User: Which surface does this minibinder cover on its target, the alpha-L-arabinofuranosidase B arabinose-binding domain-containing protein from Moorena?

Target: MEKEMMNSSFQSVNYPDRYIRHKGFMFYIEPIRSELDQQDASFVLVPGLDNEAYFSFRSVNYPDHFLRHQNYEIKLHTSDGSDLFRKDATFKIVPGLYGNGGFSFESINYPGYYIRHQNYQLYLHQSDGSELFKRDTTFSIVKGFIQ

Starting binder: MKDKEWKVEILEKKGDKYKARVTASNGETKEMDLEIEGDLVIVTSSDGFKNPKYNYNMALLAALAVAPGANFELIQ

This is the structural model for those sequences.
């Protein structure tokens, strides 16, 4: 039996009714209700734009757009082909910082910085070692709402 | 750029045990054994990629292919 990679969605472990989704080309964790929400919350894990051994996150409903950090915010942008963009869009997937399963997403060009929800919006923040930070940066990788 | 992909192929399935072939985007291919134990996928690989960064990341992709939503543990 042969399988290829499926689309993925990312469930917050400390807000398990909420999933990473783009909205207005920014990123949030939100409950996923409508068909549009499902599309906005679905991504393809692809080989990292800067390092193919790591990961980039391509949007399913905006298939030329990638999750990237910029000015410590998480945004949905088309690649401009620059080295900076490739690095901003490439992440390590590591064991969740909370330590009870799940995964965290560490920037390759800002080591020690992770994708974090705060007030339901996504940012790129440096670890402060707190339990709250560890929970805010830990997600489950689940079957995408849209395949 | 569009042509770079990795691949996970399930070669065998016996209950909760799987054998998979994983191919990194550089074409290097390895086989892995996977076993589902509750919400955990145990991935065993007796042979590593030349670039060791692929070991964890390809095991992750294999685990997601057999049990989305599960955690995983890599044993080498």
């Amino acid at each position: 039996m042969e399988k290829e990679m499926m689309n993925s969605s990312f469930q917050s472990v400390n807000y398990p009714d909420r999933y990473i989704r783009h909205k207005g080309f920014m990123f949030y964790i939100e409950p996923i209700r409508s068909e549009l929400d499902q599309q906005d919350a679905s991504f393809v894990l692809v080989p990292g734009l800067d390092n193919e051994a790591y990961f980039s996150f391509r949007s399913v409903n905006y298939p030329d757009h990638f999750l990237r950090h910029q000015n410590y915010e998480i945004k949905l942008h088309t690649s401009d082909g620059s080295d900076l963009f490739r690095k901003d869009a490439t992440f390590k997937i590591v064991p969740g910082l909370y330590g009870n399963g799940g995964f965290s997403f560490e920037s390759i060009n800002y080591p020690g910085y992770y994708i974090r929800h705060q007030n339901y919006q996504l940012y790129l923040h440096q670890s402060d070692g707190s339990e709250l930070f560890k929970r805010d940066t830990t997600f489950s990788i689940v079957k995408g709402f849209i395949q | 750029m569009k042509d770079k992909e990795w691949k996970v192929e399930i070669l065998e399935k016996k209950g909760d045990k799987y054998k998979a072939r994983v191919t990194a985007s550089n074409g290097e291919t390895k086989e892995m054994d996977l076993e589902i134990e509750g919400d955990l996928v145990i991935v065993t690989s007796s042979d590593g990629f030349k670039n060791p960064k692929y070991n964890y990341n390809m095991a992750l992709l294999a685990a997601l292919a057999v049990a989305p939503g599960a955690n995983f543990e890599l044993i080498q």

Reply: It covers a largely hydrophobic patch of target strands, including Pro47, Phe55, Ile93, Pro95, Phe103 and Ile141, along with loop residues such as Glu52, Ala53 and Tyr54. The 76-residue binder lays its first helix across this patch, flanked by loops and strands. All structures here are models, and each effect on binding comes from a computed assessment of the interface rather than a measurement.

User: What does Gly69Val do to the binder?

Reply: Gly69Val ranks lower than the start. This loop glycine makes a backbone hydrogen bond with target Ile141. Valine keeps it and reaches target Phe103, but its neighbours rearrange: binder Pro68 leaves target Lys143, and the bond to target Gly102 passes from binder Asn71 to Ala70. The loop may accommodate a branched side chain poorly.

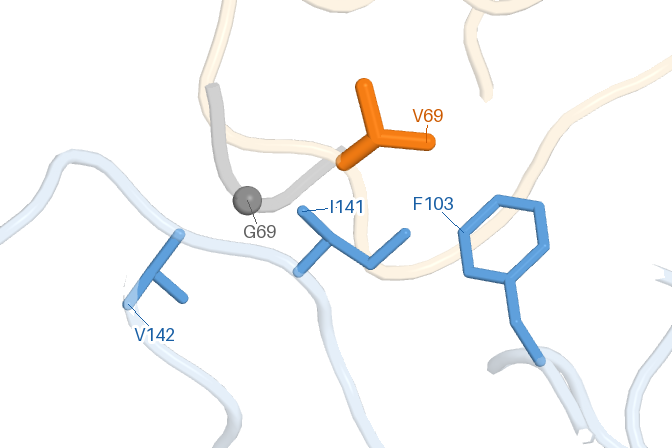
Gly69Val near target Phe103, Ile141 and Val142, with the old residue in gray, the new in orange and the target in blue. Here and below, any dashes link polar atoms that lie close in one sampled model; the text counts only contacts that most of the models share.

User: How about Leu64Tyr, in the helix?

Reply: Leu64Tyr is expected to be a weaker binder. Leucine rests against target Ile141. Tyrosine does too, while also touching target Met6 and hydrogen bonding to Ser8 and the Asn7 backbone. Binder Leu60 loses target Phe55. Perhaps the new bonds cannot repay the cost of fitting a larger ring here.

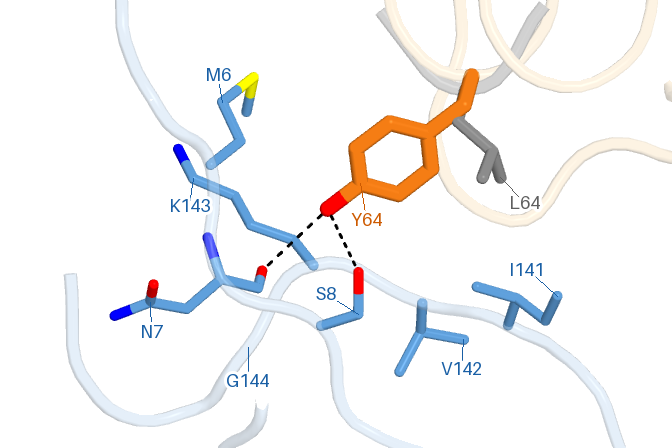
Leu64Tyr beside target Met6, Asn7, Ser8 and Ile141.

User: And Glu5Val/Lys53Pro?

Reply: That pair comes out behind in the prediction. Loop position 5 only grazes the target with either side chain. In the helix, Lys53 lies against target Tyr54, whereas proline just brushes target Ala53. Binder Trp6 also loses target Leu45 and Phe55. Either mutation could be responsible.

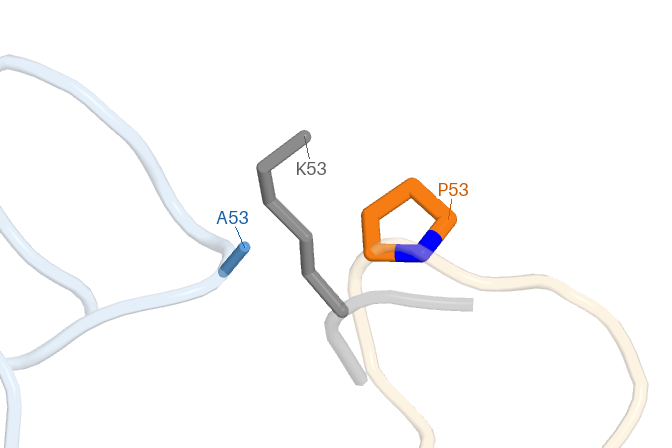
Lys53Pro near target Ala53, with the old binder laid onto the new pose.

User: What happens with Tyr54Phe/Asn71Phe?

Reply: This variant ranks far lower, and cannot be placed reliably on the target. Originally, binder Tyr54 contacts target Glu52 and Ala53, while binder Asn71, in the fifth strand, sits on target Gly101 and hydrogen bonds to the Gly102 backbone. Both mutations remove polar groups, but their effects cannot be separated.

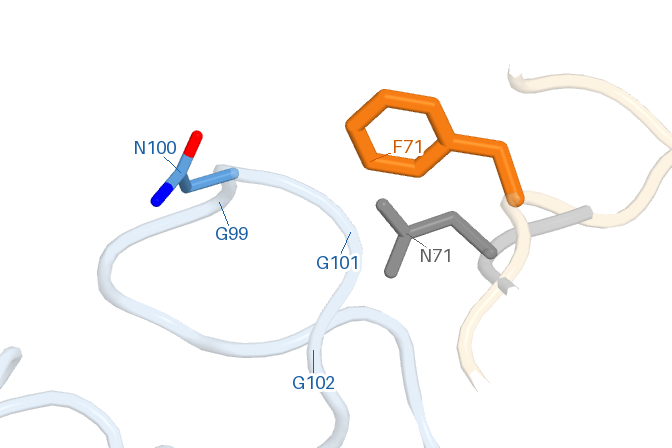
Asn71Phe beside target Asn100, Gly101 and Gly102.

User: What about Val8Asp, in the first strand?

Reply: Val8Asp is predicted to be severely damaging, leaving the binding arrangement uncertain. Valine only skims target Lys3 and Glu4, so its contacts explain little. Aspartate is charged and generally suits strands poorly, so it may unsettle the binder's own fold.

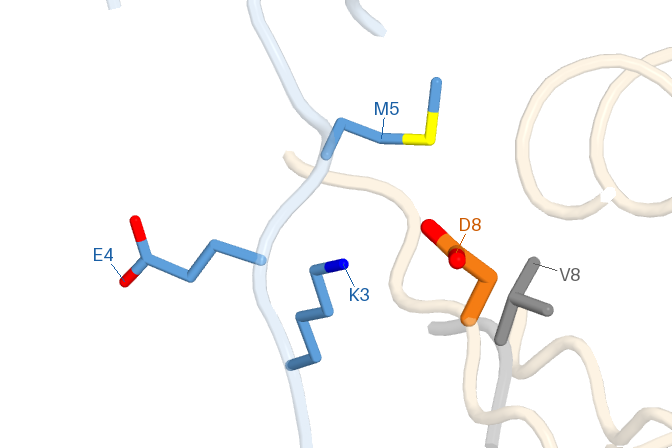
Val8Asp near target Lys3, Glu4 and Met5.

User: How does Leu64Val fare?

Reply: Leu64Val ranks lower. Valine still meets target Ile141, while binder Leu60 loses target Phe55. The shorter side chain plausibly fills this hydrophobic space less completely.

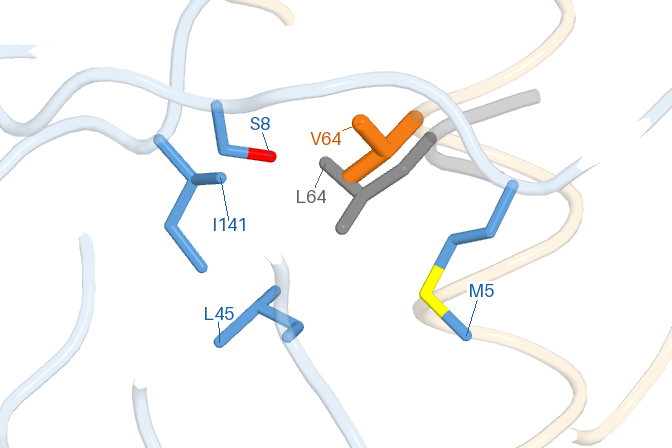
Leu64Val among target Met5, Ser8, Leu45 and Ile141.

User: And Leu64Gln?

Reply: A weaker binder is expected from Leu64Gln. Contact with target Ile141 persists, and binder Leu60 again parts from target Phe55. Glutamine has enough reach, but its amide finds no hydrogen bond on the target, which probably makes it costly to bury.

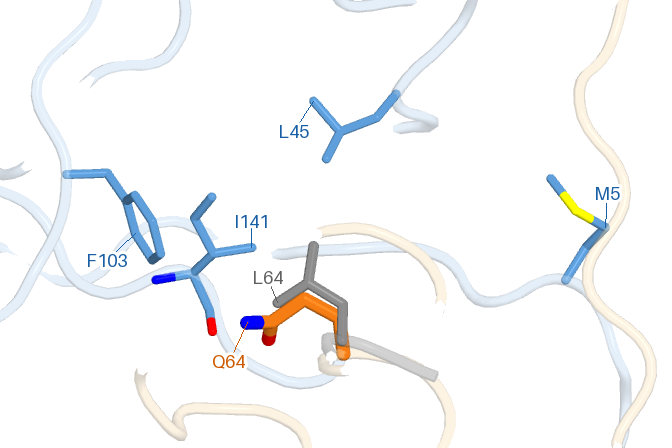
Leu64Gln among target Leu45, Phe103 and Ile141.

User: What does Glu5His do?

Reply: Glu5His is predicted to be tolerated, ranking about level with the start. Histidine settles against target Pro47, which glutamate hardly reaches, yet the closer contact brings no clear gain. The starting sequence remains the best design so far.

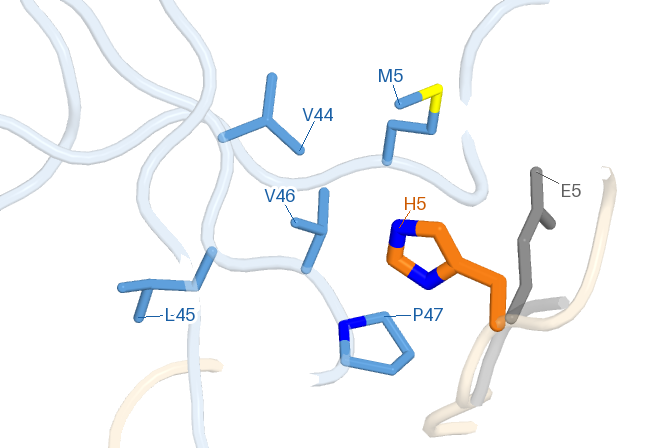
Glu5His near target Leu45, Val46 and Pro47.

User: How about Trp6Val/Ile10Leu?

Reply: The pair falls far behind in the prediction, with no dependable placement. From its loop, binder Trp6 spans target Met5, Leu45, Val46, Pro47 and Phe55, while binder Ile10 pairs its backbone with target Met1. Valine probably cannot stand in for that broad ring, though the strand mutation may contribute too.

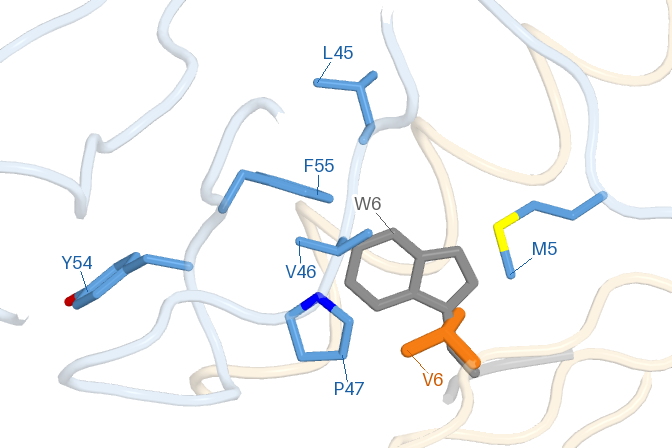
Trp6Val near target Met5, Leu45, Pro47 and Phe55.

User: What is the effect of Pro68Val?

Reply: Pro68Val is expected to be a much weaker binder, and its position on the target becomes uncertain. The loop proline nestles against target Met6 and Lys143, right beside binder Gly69 and its backbone bond. Valine is similar in size but does not restrain the backbone as proline's ring does, so the loop may lose the shape that presents these contacts.

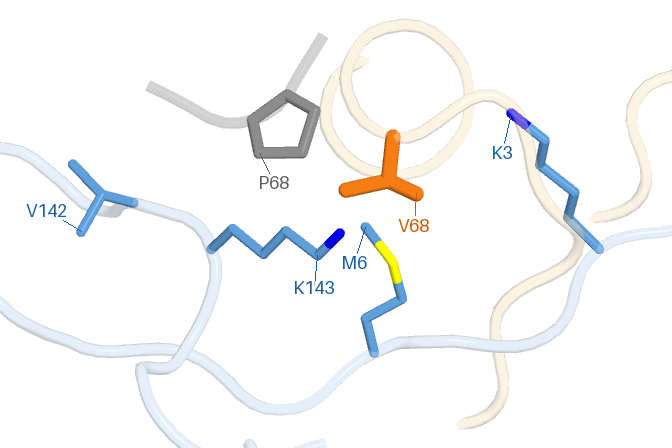
Pro68Val near target Met6, Val142 and Lys143, with the variant laid onto the earlier design's pose.

User: And Trp6His/Lys53Pro?

Reply: Trp6His/Lys53Pro comes out ahead in the prediction and becomes the best design so far. Histidine gives up most of tryptophan's contacts, keeping target Pro47 and adding a hydrogen bond to the target Glu52 backbone. Proline contacts target Tyr54, as lysine does. Binder Glu5 now lies near target Glu4, a like charge. The new bond may offset the lost packing, or proline may steady the helix's beginning; neither is isolated here.

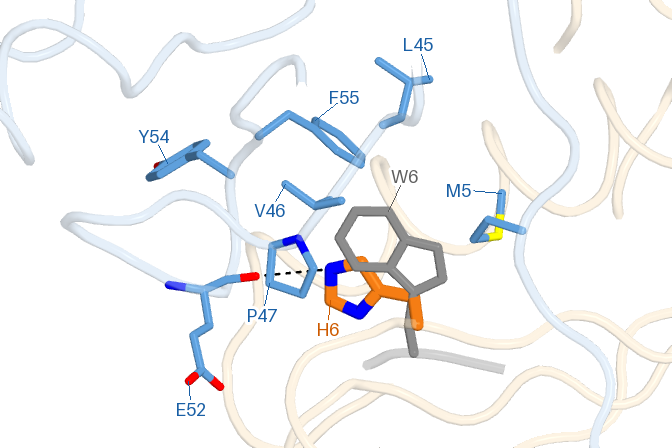
Trp6His near target Pro47, Glu52, Tyr54 and Phe55.

User: On that design, what does Leu64Ile do?

Reply: Leu64Ile ranks about the same, so leucine stays. Both side chains lie against target Ile141. Isoleucine matches leucine in size and hydrophobicity, unlike tyrosine, valine or glutamine, which suggests that these properties matter more here than where the chain branches.

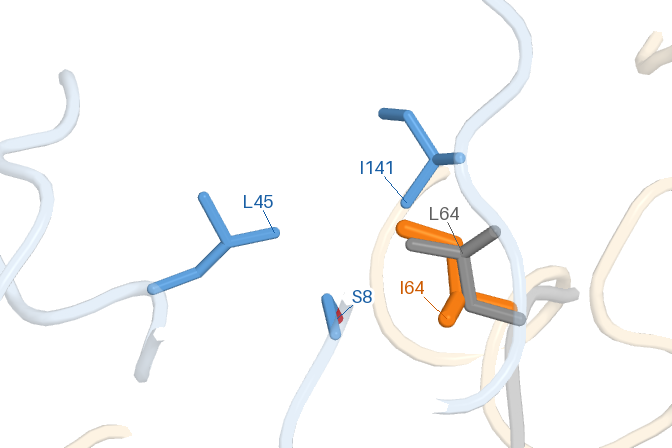
Leu64Ile among target Ser8, Leu45 and Ile141.

User: What about Asp3Glu/Glu5Val, in the opening loop?

Reply: This variant ranks far below the best design so far. Binder Asp3 has no lasting contact, whereas the longer glutamate forms a salt bridge with target Arg58. Valine removes the like charge near target Glu4 and just reaches Pro47. The binder's first strand also gains backbone bonds to target Met1 and Lys3. These changes all look favorable, so the contacts do not explain the drop.

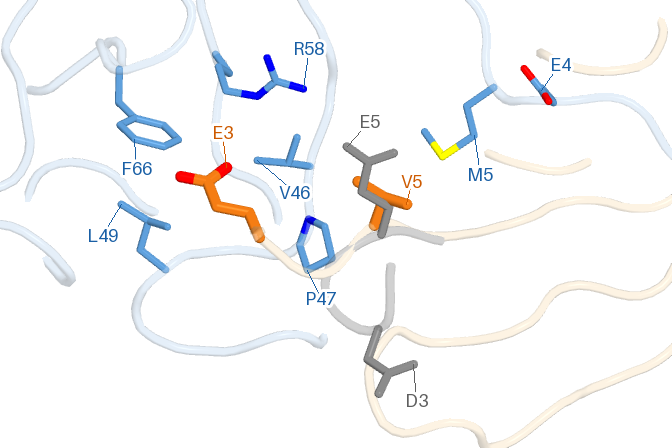
Asp3Glu/Glu5Val near target Glu4, Pro47 and Arg58.

User: And Glu5Val/Ala70Ser?

Reply: Glu5Val/Ala70Ser is predicted to be advantageous, and both mutations are carried forward. Valine lightly touches target Glu4 and Pro47, while loop position 70 grazes target Phe103 as either alanine or serine. Relief of repulsion from target Glu4 is a plausible reason. However, Glu5Val also appears in two variants that rank lower, so it cannot take the credit alone.

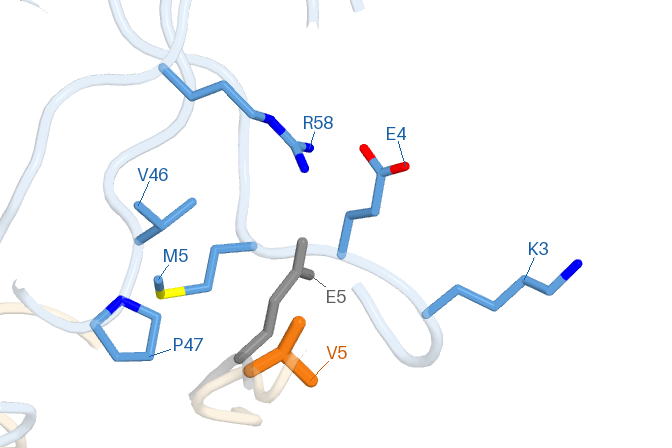
Glu5Val near target Glu4, Val46 and Pro47.

User: How does His6Phe/Tyr54Thr fare?

Reply: It comes out far behind in the prediction. Phenylalanine loses histidine's bond to the target Glu52 backbone and its contact with Pro47. Threonine only skims target Ala53, where tyrosine covers both Glu52 and Ala53. Binder Ser25 also leaves target Pro47, although binder Leu64 gains target Met5. Both mutations probably loosen the hold on the same target loop.

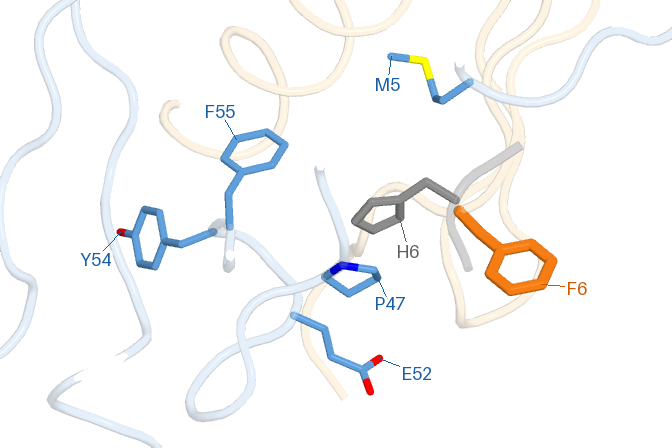
His6Phe, from His6Phe/Tyr54Thr, near target Pro47, Glu52 and Phe55.

User: What about His6Phe/Asn71Lys?

Reply: A much weaker binder is expected here too. Phenylalanine merely brushes target Met5 and Glu52. Lysine keeps target Gly101 but trades the Gly102 backbone bond for one to Asn100. Binder Asp3 gains target Arg58, while binder Ser25 and Tyr54 lose their packing against target Pro47 and Glu52, respectively. Two large drops sharing His6Phe hint that histidine's hydrogen bond matters, though each includes a second mutation.

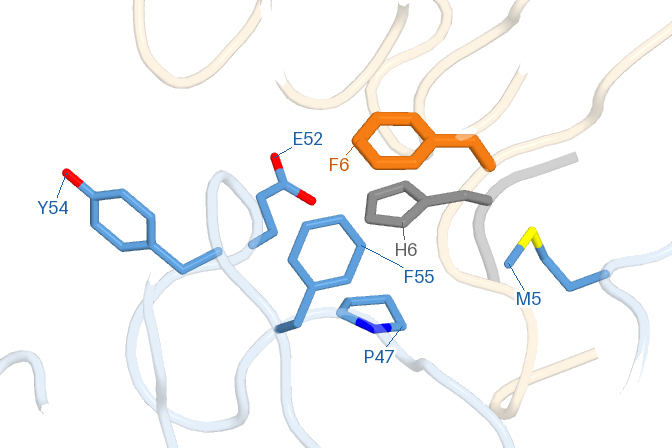
His6Phe, from His6Phe/Asn71Lys, near target Met5, Pro47 and Glu52.

User: What does Asn57Ser do, in the helix?

Reply: Asn57Ser ranks higher and gives the new best design so far. Like asparagine, serine hydrogen bonds to the target Ala53 backbone and rests against Phe55, so the contacts do not account for the gain. The smaller side chain may make the same bond with less crowding.

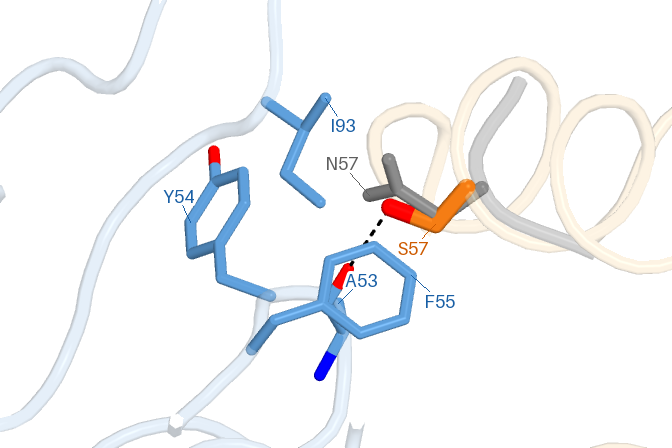
Asn57Ser beside target Ala53, Tyr54, Phe55 and Ile93.

User: And its neighbour, Tyr56Leu?

Reply: Tyr56Leu is predicted to be strongly damaging. Tyrosine lies across target Val94 and Pro95, whereas leucine scarcely reaches Ile93, and the binder shifts on the target. Aromatic rings stack well against proline, so that flat face probably helps anchor the helix.

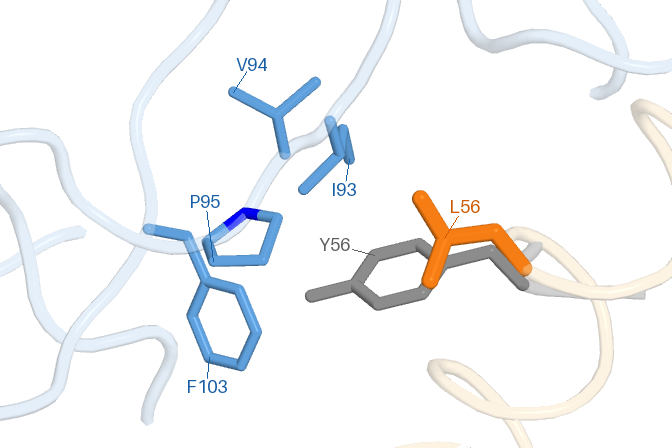
Tyr56Leu near target Ile93, Val94, Pro95 and Phe103.

User: How about Ser45Leu, in the fourth strand?

Reply: Ser45Leu is expected to be a stronger binder, and it is kept. Neither side chain makes a persistent contact with the target, and binder Leu60 loses target Phe55, so the interface offers no explanation. Leucine may improve packing within the binder. That same Leu60 contact disappears in several lower-ranking variants, so its loss alone is a poor guide.

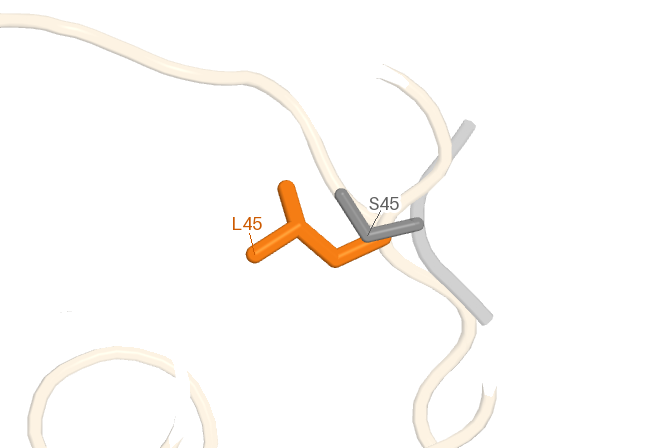
Ser45Leu, with no target residue close enough to be drawn.

User: Which design is best overall?

Reply: The one carrying Glu5Val/Trp6His/Ser45Leu/Lys53Pro/Asn57Ser/Ala70Ser. It ranks far higher than the start, and its interface is predicted with confidence.

Final binder: MKDKVHKVEILEKKGDKYKARVTASNGETKEMDLEIEGDLVIVTLSDGFKNPPYNYSMALLAALAVAPGSNFELIQ

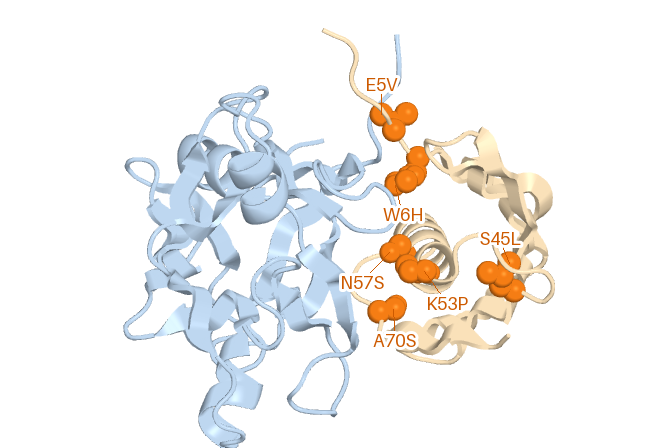
The whole final complex, with the target in pale blue, the binder in pale orange and the side chains that differ from the start as orange spheres.

User: What does this target want from a binder?

Reply: The predictions favor a helix with a hydrophobic face: an aromatic residue at binder position 56 over target Val94 and Pro95, and leucine or isoleucine at 64 against target Ile141. Binder Leu60, Leu61 and the strand residue Phe72 cover target Ile93, Phe55 and Phe103, though no variant tests them.

Around that core, they favor hydrogen bonds to the target backbone: from histidine at binder position 6 to Glu52, a small serine at 57 to Ala53, glycine at 69 to Ile141, and asparagine at 71 to Gly102. Binder Pro68 appears worth keeping, as does Tyr54, though the evidence for positions 6, 54 and 71 comes only from paired mutations. Away from the interface, leucine is preferred to serine at 45.

They disfavor a smaller, polar or much bulkier residue at binder position 64, leucine at 56, valine at 68 or 69, aspartate at 8 and probably phenylalanine at 6. Extra contacts alone do not reliably improve predicted binding; a side chain that suits both its patch of target and the binder's fold seems to count for more.